Scientist: The target is a bacterial PqqD family protein. Our antibody Fv sits against its strands, the adjoining loops and a helix.

The target sequence is: MNASTGQLDIKFEKNPSVVTRKVAGETILVPITKSIGNEPCLYTLDDTATFLWERLDGQRTGRDLVNELALSYEVGQEQAVTDVQAFLEQLKSVELVRSL

The starting antibody is: VH: QVQLPESGPRLVKPSETLSLTCSVSGESISSRNVYWTWIRQHPGKGLEWIGNIDHSGSTNYSPSLKTRLTISIDTSKNQFYLRLNSATAADTAVYYCARMPKPGKGSISLIPIIRVWGQGTTVTVSS VL: DIVMTQSPLSLPVTPGEPASISCRSSQSLVKSNGPTNLDWYLQKPGQSPQLLIYLIELRASGVPDRFSGSGSGTYFTLKISRVEAEDVGVYYCMQSTQKPYTFGQGTKVEIK

How do they meet?

Colleague: CDR-H3 pairs its backbone with a target strand, while light-chain loops cover the neighbouring surface. Every structure here is computed, and every verdict on binding comes from a predicted interface rather than a measurement. H: and L: mark the heavy and light chains, and unprefixed residues are the target's. Numbering runs sequentially along each chain.

Scientist: With the start as the baseline, what does H:S107I in CDR-H3 do?

Colleague: It is expected to hurt. H:Ser107 hydrogen-bonds to Asp46 through both backbone and side chain, whereas the variant cannot be placed reliably. Losing the hydroxyl may contribute.

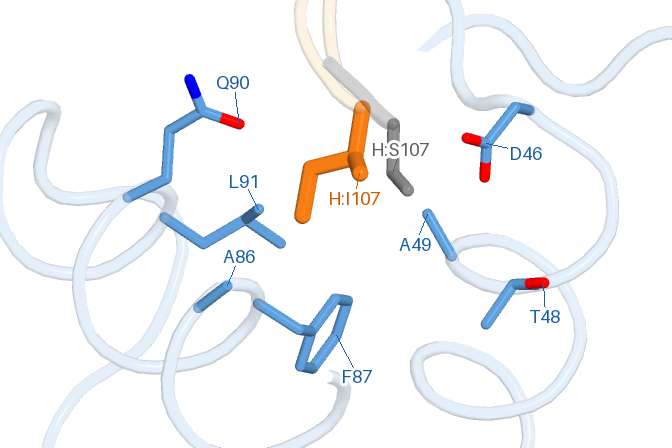
H:S107I near Asp46, Phe87 and Gln90, with the old side chain gray, the new one orange and target residues blue. Here and below, any dashes link polar atoms that lie close in one sampled model; the discussion ignores those that don't recur across predictions.

Scientist: What about H:G106H + H:I108L, in the same loop?

Colleague: Predicted binding is about the same, so the baseline stays. Leucine keeps isoleucine's packing against Tyr43, Leu45, Gln90 and Leu91 and adds Leu96. Histidine grazes Asp46 where glycine grazed Gln90, and H:Ser107 trades a hydrogen bond to Asp46 for one to Gln90.

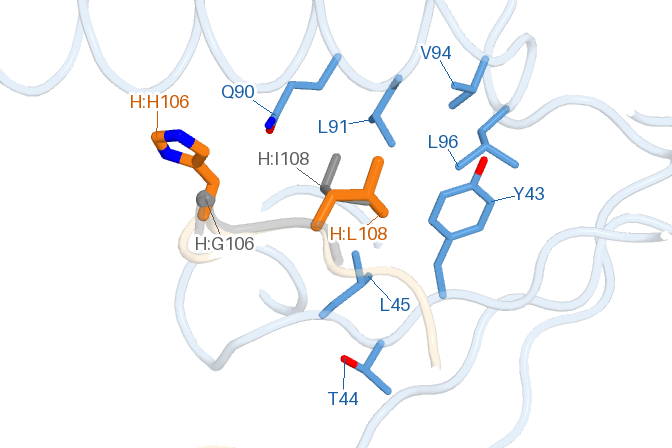
H:G106H + H:I108L, with Tyr43, Leu45, Gln90, Leu91 and Leu96.

Scientist: And H:S107Q?

Colleague: This is predicted to improve binding and becomes the baseline. Glutamine keeps the backbone pairing with Asp46. In place of serine's side-chain bond, it packs against Asp46 and Phe87 and hydrogen-bonds to Gln90 and the backbones of Asp83 and Phe87. Its length probably lets the polar tip reach the helix while its backbone stays put.

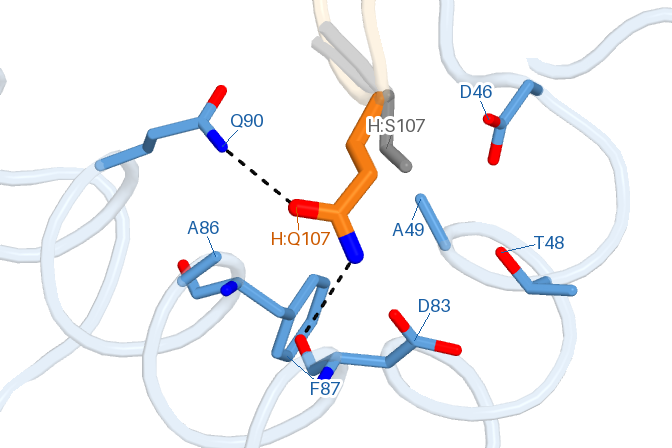
H:S107Q among Asp46, Asp83, Phe87 and Gln90.

Scientist: How does H:Q107N + H:S109L compare?

Colleague: It gives a large predicted loss. Asparagine, one carbon shorter, holds Asp46 but loses glutamine's helix contacts. H:Leu109 keeps serine's backbone bond to Thr44, and H:Ile108 picks up Phe87. Shorter reach is a plausible cause, though the bulkier leucine could share the blame.

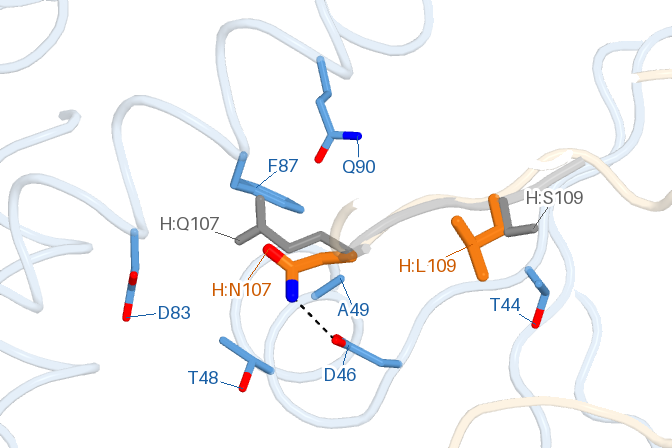
H:Q107N + H:S109L, with Thr44, Asp46, Asp83 and Phe87.

Scientist: What happens with H:I108G + H:R115P, both in CDR-H3?

Colleague: The modelled interface deteriorates sharply, leaving no dependable placement. Glycine removes the side chain lying against Tyr43, Leu45, Gln90 and Leu91, while proline replaces the arginine touching Glu39. Both can also alter loop shape, and their effects cannot be separated.

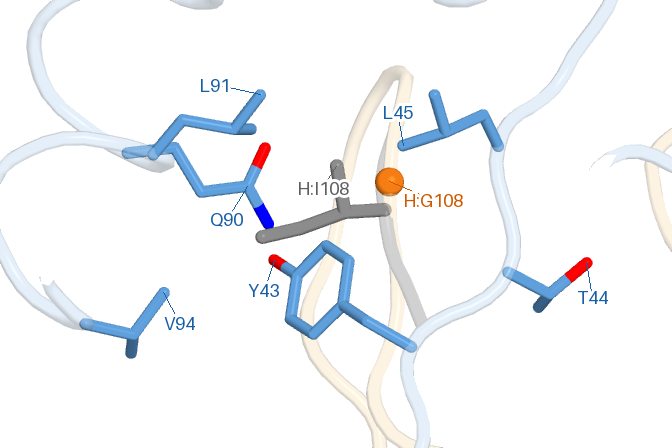
H:I108G beside Tyr43, Leu45, Gln90 and Leu91.

Scientist: And H:I108V + H:R115F at those positions?

Colleague: The prediction hardly moves, and neither is kept. Valine retains isoleucine's four packing partners and adds a backbone hydrogen bond to Gln90. Phenylalanine rests on Pro40 instead of Glu39, which H:Val2 now touches, and H:Ile111 gains Thr44. A smaller hydrophobic residue seems adequate at H:108.

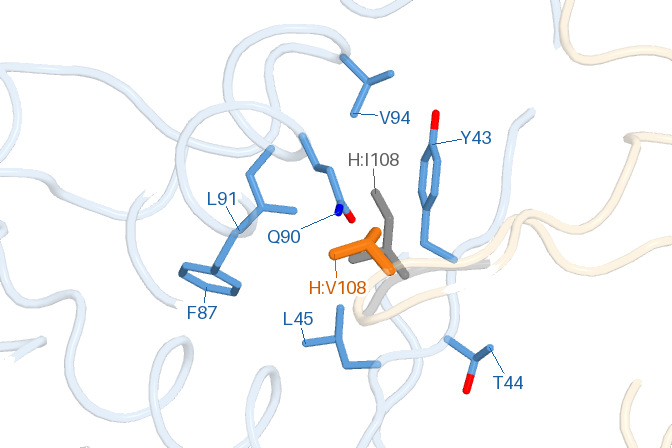
H:I108V with Tyr43, Leu45, Gln90 and Leu91.

Scientist: What does H:E27D + H:L110F do?

Colleague: It is expected to hurt badly. In CDR-H1, the shorter acid leaves Ile36 and only brushes Asn38. In CDR-H3, phenylalanine meets Cys41 and Tyr43 as leucine does. H:Arg115 loses Glu39, while H:Ile111 gains Thr44. Lost loop contacts or the ring's bulk might be responsible.

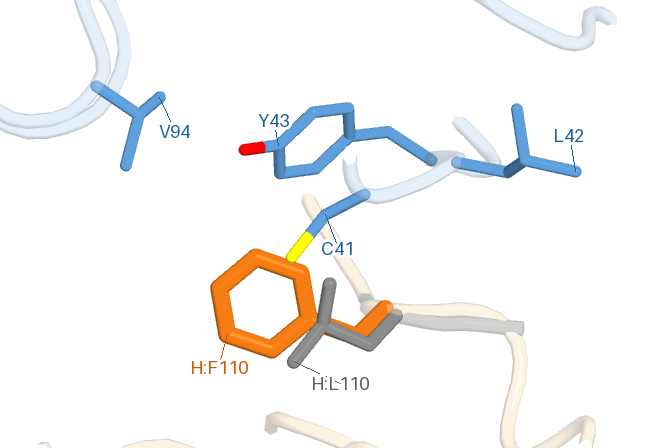
H:L110F next to Cys41, Leu42 and Tyr43.

Scientist: In the light chain's CDR-L2, what about L:L58F?

Colleague: That is a predicted loss. Leucine touches Val23, and phenylalanine extends this to Arg21 and Ile28. H:Ile111 gains Thr44, but L:Pro35 loses Glu26. The ring may shift how the light chain sits, so extra contacts need not mean a better fit.

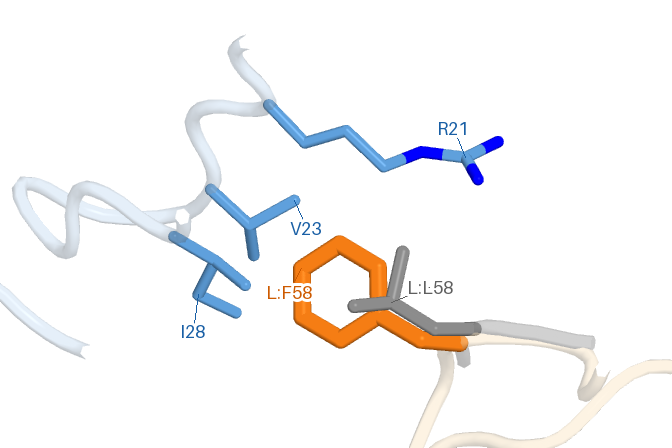
L:L58F facing Arg21, Val23 and Ile28.

Scientist: How does H:S109V + L:L58E fare?

Colleague: The pair is predicted to impair binding. Glutamate keeps Val23 and forms a salt bridge with Arg21, and valine adds a backbone hydrogen bond to the existing Thr44 pairing. However, H:Gln107 loses its bond to Gln90. That loss, or the cost of putting a charge beside Val23, may outweigh the additions.

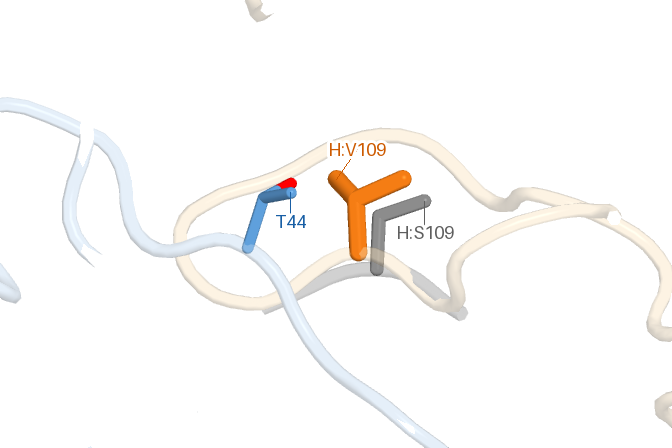
H:S109V beside Thr44.

Scientist: What about L:L55F, also in CDR-L2?

Colleague: No real change is predicted, so the baseline stands. Leucine touches only Ile28, while phenylalanine also reaches Val23, Glu26 and Thr44. The contacts don't explain why the wider coverage brings no benefit.

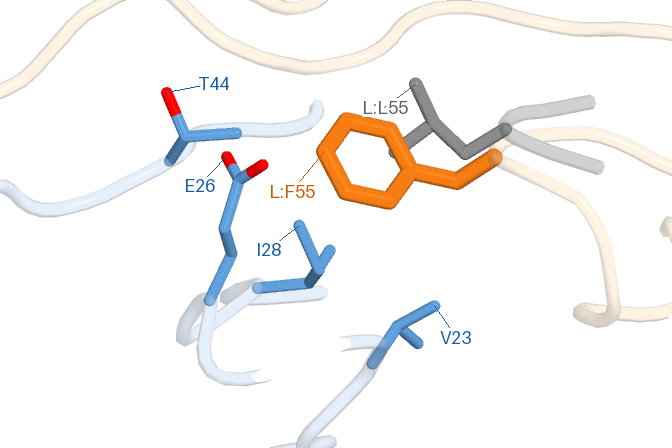
L:L55F with Val23, Glu26, Ile28 and Thr44.

Scientist: And L:P35K in CDR-L1?

Colleague: The modelled interface deteriorates. Proline lies against Glu26 and Thr44. Lysine keeps Glu26 and adds a backbone hydrogen bond to it, but forms no salt bridge and loses Thr44. Elsewhere, H:Arg99 replaces H:Arg115 against Glu39, and the H:Ile108 backbone bonds to Gln90. Proline's compact, rigid ring may suit this spot better.

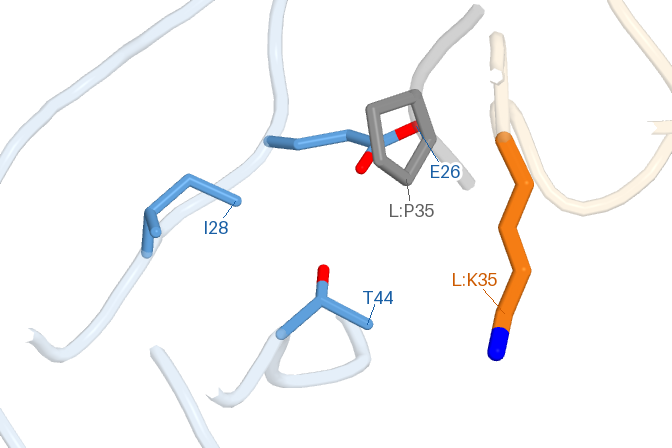
L:P35K near Glu26, Ile28 and Thr44.

Scientist: What comes of L:L55V?

Colleague: A predicted gain, and it joins H:S107Q in the baseline. Valine keeps Ile28 and adds Val23, while L:Leu58 gains Arg21 and H:Arg115 loses Glu39. Phenylalanine also reaches Val23, so that contact alone is no explanation. Perhaps the smaller side chain lets CDR-L2 settle more comfortably.

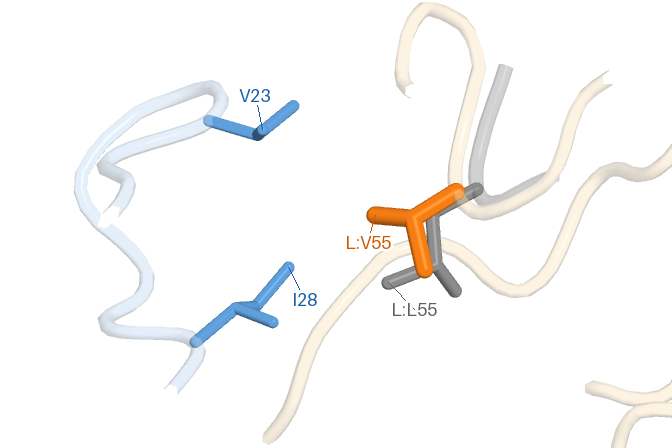
L:L55V against Val23 and Ile28.

Scientist: On that baseline, what does H:I108V do alone?

Colleague: Predicted binding stays level, and isoleucine remains. Valine again keeps Tyr43, Leu45, Gln90 and Leu91, adding the backbone bond to Gln90. This largely nonpolar patch apparently tolerates one carbon fewer.

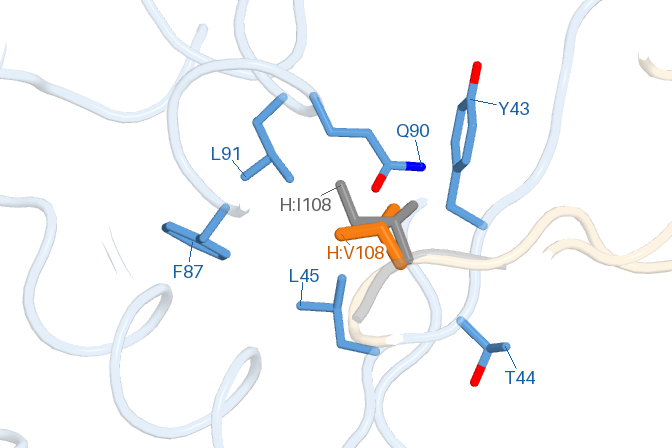
H:I108V among Tyr43, Leu45, Phe87, Gln90 and Leu91.

Scientist: What about the reversion H:Q107S?

Colleague: It is expected to hurt. Serine recovers its side-chain bond to Asp46, and H:Arg115 regains Glu39, but glutamine's links to Asp83, Phe87 and Gln90 disappear. This single mutation supports the idea that reaching the helix matters.

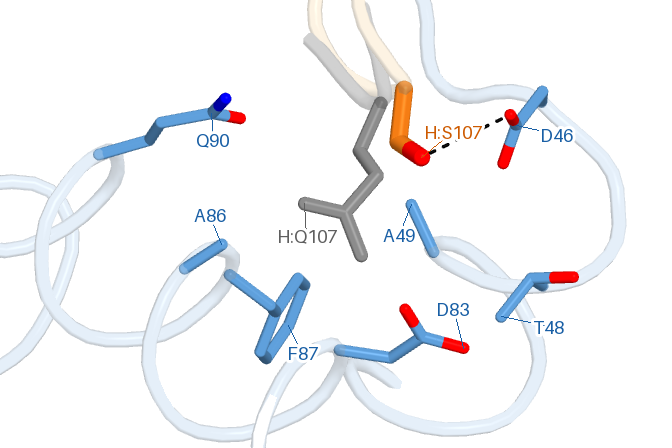
H:Q107S with Asp46, Asp83, Phe87 and Gln90.

Scientist: And L:L58R?

Colleague: The predicted loss is large. Leucine now sits against Arg21, Val23 and Ile28, whereas the arginine variant has no trustworthy docked arrangement. A positive charge plausibly clashes with Arg21 and suits the two hydrophobic residues poorly.

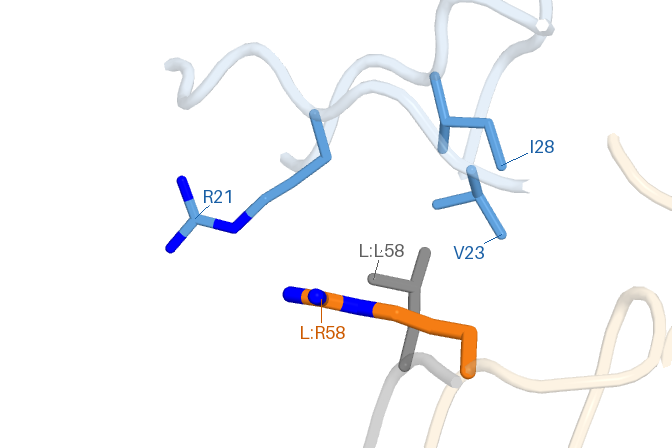
L:L58R near Arg21, Val23 and Ile28.

Scientist: How about H:Q107F + H:S109T?

Colleague: Together they are predicted to impair binding. Both backbone pairings survive, with Asp46 and Thr44. Phenylalanine spreads over Thr48, Ala49, Asp83, Ala86, Phe87 and Gln90, and its backbone bonds to Gln90, which H:Ile108 no longer touches. Broad packing may not replace glutamine's side-chain hydrogen bonds, though threonine's part is unresolved.

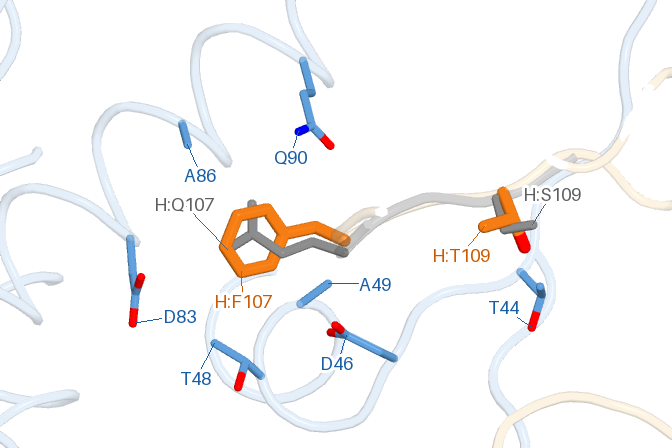
H:Q107F + H:S109T, with Thr44, Asp46, Thr48, Asp83 and Gln90.

Scientist: What does H:L110P + L:N37L do?

Colleague: The modelled interface improves, and both enter the baseline. Proline keeps leucine's contacts with Cys41 and Tyr43. Position L:37, in CDR-L1, has no consistent target contact before or after. New packing joins H:Gln1 to Gly37, H:Pro101 to Cys41 and H:Arg115 to Glu39. Proline might stiffen CDR-H3, or the new leucine might act indirectly, so neither gets sole credit.

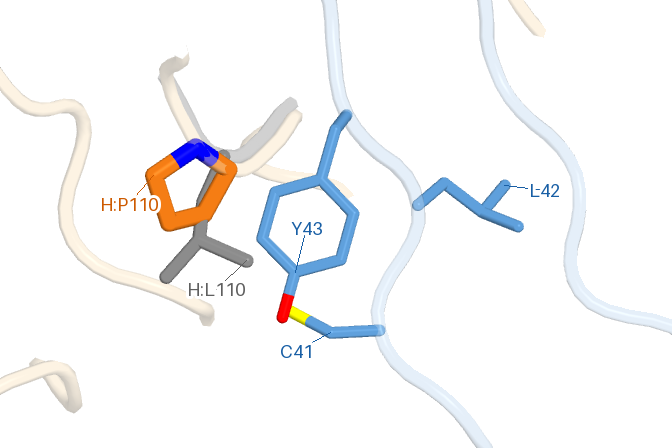
H:L110P beside Cys41, Leu42 and Tyr43.

Scientist: And H:I108N?

Colleague: That is expected to hurt severely. Isoleucine's packing with Tyr43, Leu45, Gln90 and Leu91 gives way to an uncertain placement. Since leucine and valine are tolerated, the likely problem is burying a polar amide among nonpolar neighbours.

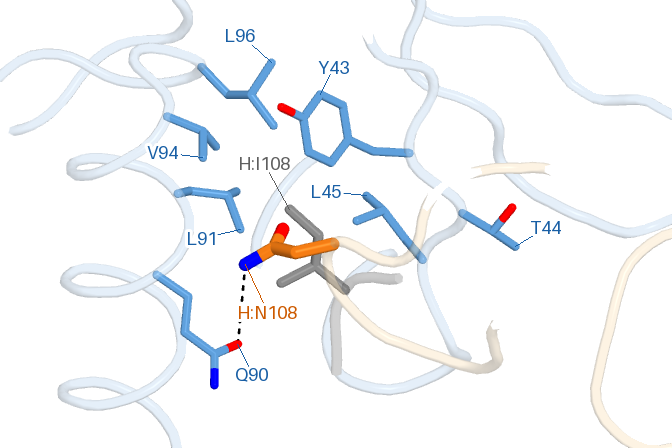
H:I108N with Tyr43, Leu45, Gln90 and Leu91.

Scientist: Which design comes out best overall?

Colleague: The one carrying H:S107Q + H:L110P + L:N37L + L:L55V, a large predicted gain over the start, with a confidently modelled interface.

Its sequence is: VH: QVQLPESGPRLVKPSETLSLTCSVSGESISSRNVYWTWIRQHPGKGLEWIGNIDHSGSTNYSPSLKTRLTISIDTSKNQFYLRLNSATAADTAVYYCARMPKPGKGQISPIPIIRVWGQGTTVTVSS VL: DIVMTQSPLSLPVTPGEPASISCRSSQSLVKSNGPTLLDWYLQKPGQSPQLLIYVIELRASGVPDRFSGSGSGTYFTLKISRVEAEDVGVYYCMQSTQKPYTFGQGTKVEIK

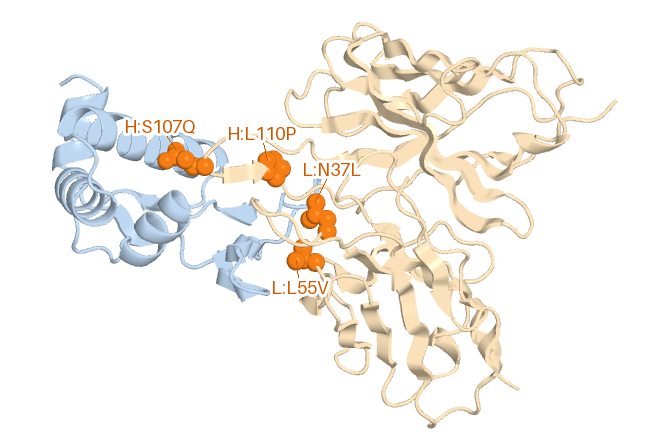
The whole final complex, with the target pale blue, the binder pale orange and side chains that differ from the start as orange spheres.

Scientist: So what does this target want from a binder?

Colleague: The predictions favor a CDR-H3 whose backbone pairs with Asp46, Thr44 and Leu42 through H:107, H:109 and H:111. Along that stretch, they prefer glutamine at H:107 to hydrogen-bond with the helix, and an aliphatic residue at H:108 against Tyr43, Leu45 and Leu91. H:Ile111 covers Ile28, Leu42 and Tyr43, and H:Arg115 forms a salt bridge with Glu39. Proline at H:110 is favored together with leucine at L:37. Serine is the cautious choice at H:109, although its replacements appear only alongside other mutations.

On the light chain, they favor modest nonpolar side chains over the Val23 and Ile28 surface: proline at L:35, valine at L:55 and leucine at L:58. They argue against charge at L:35 or L:58, a polar residue at H:108, and giving up glutamine's reach and polar tip at H:107. Aromatic replacements often touch more of the target, but no variant containing one brings a predicted gain.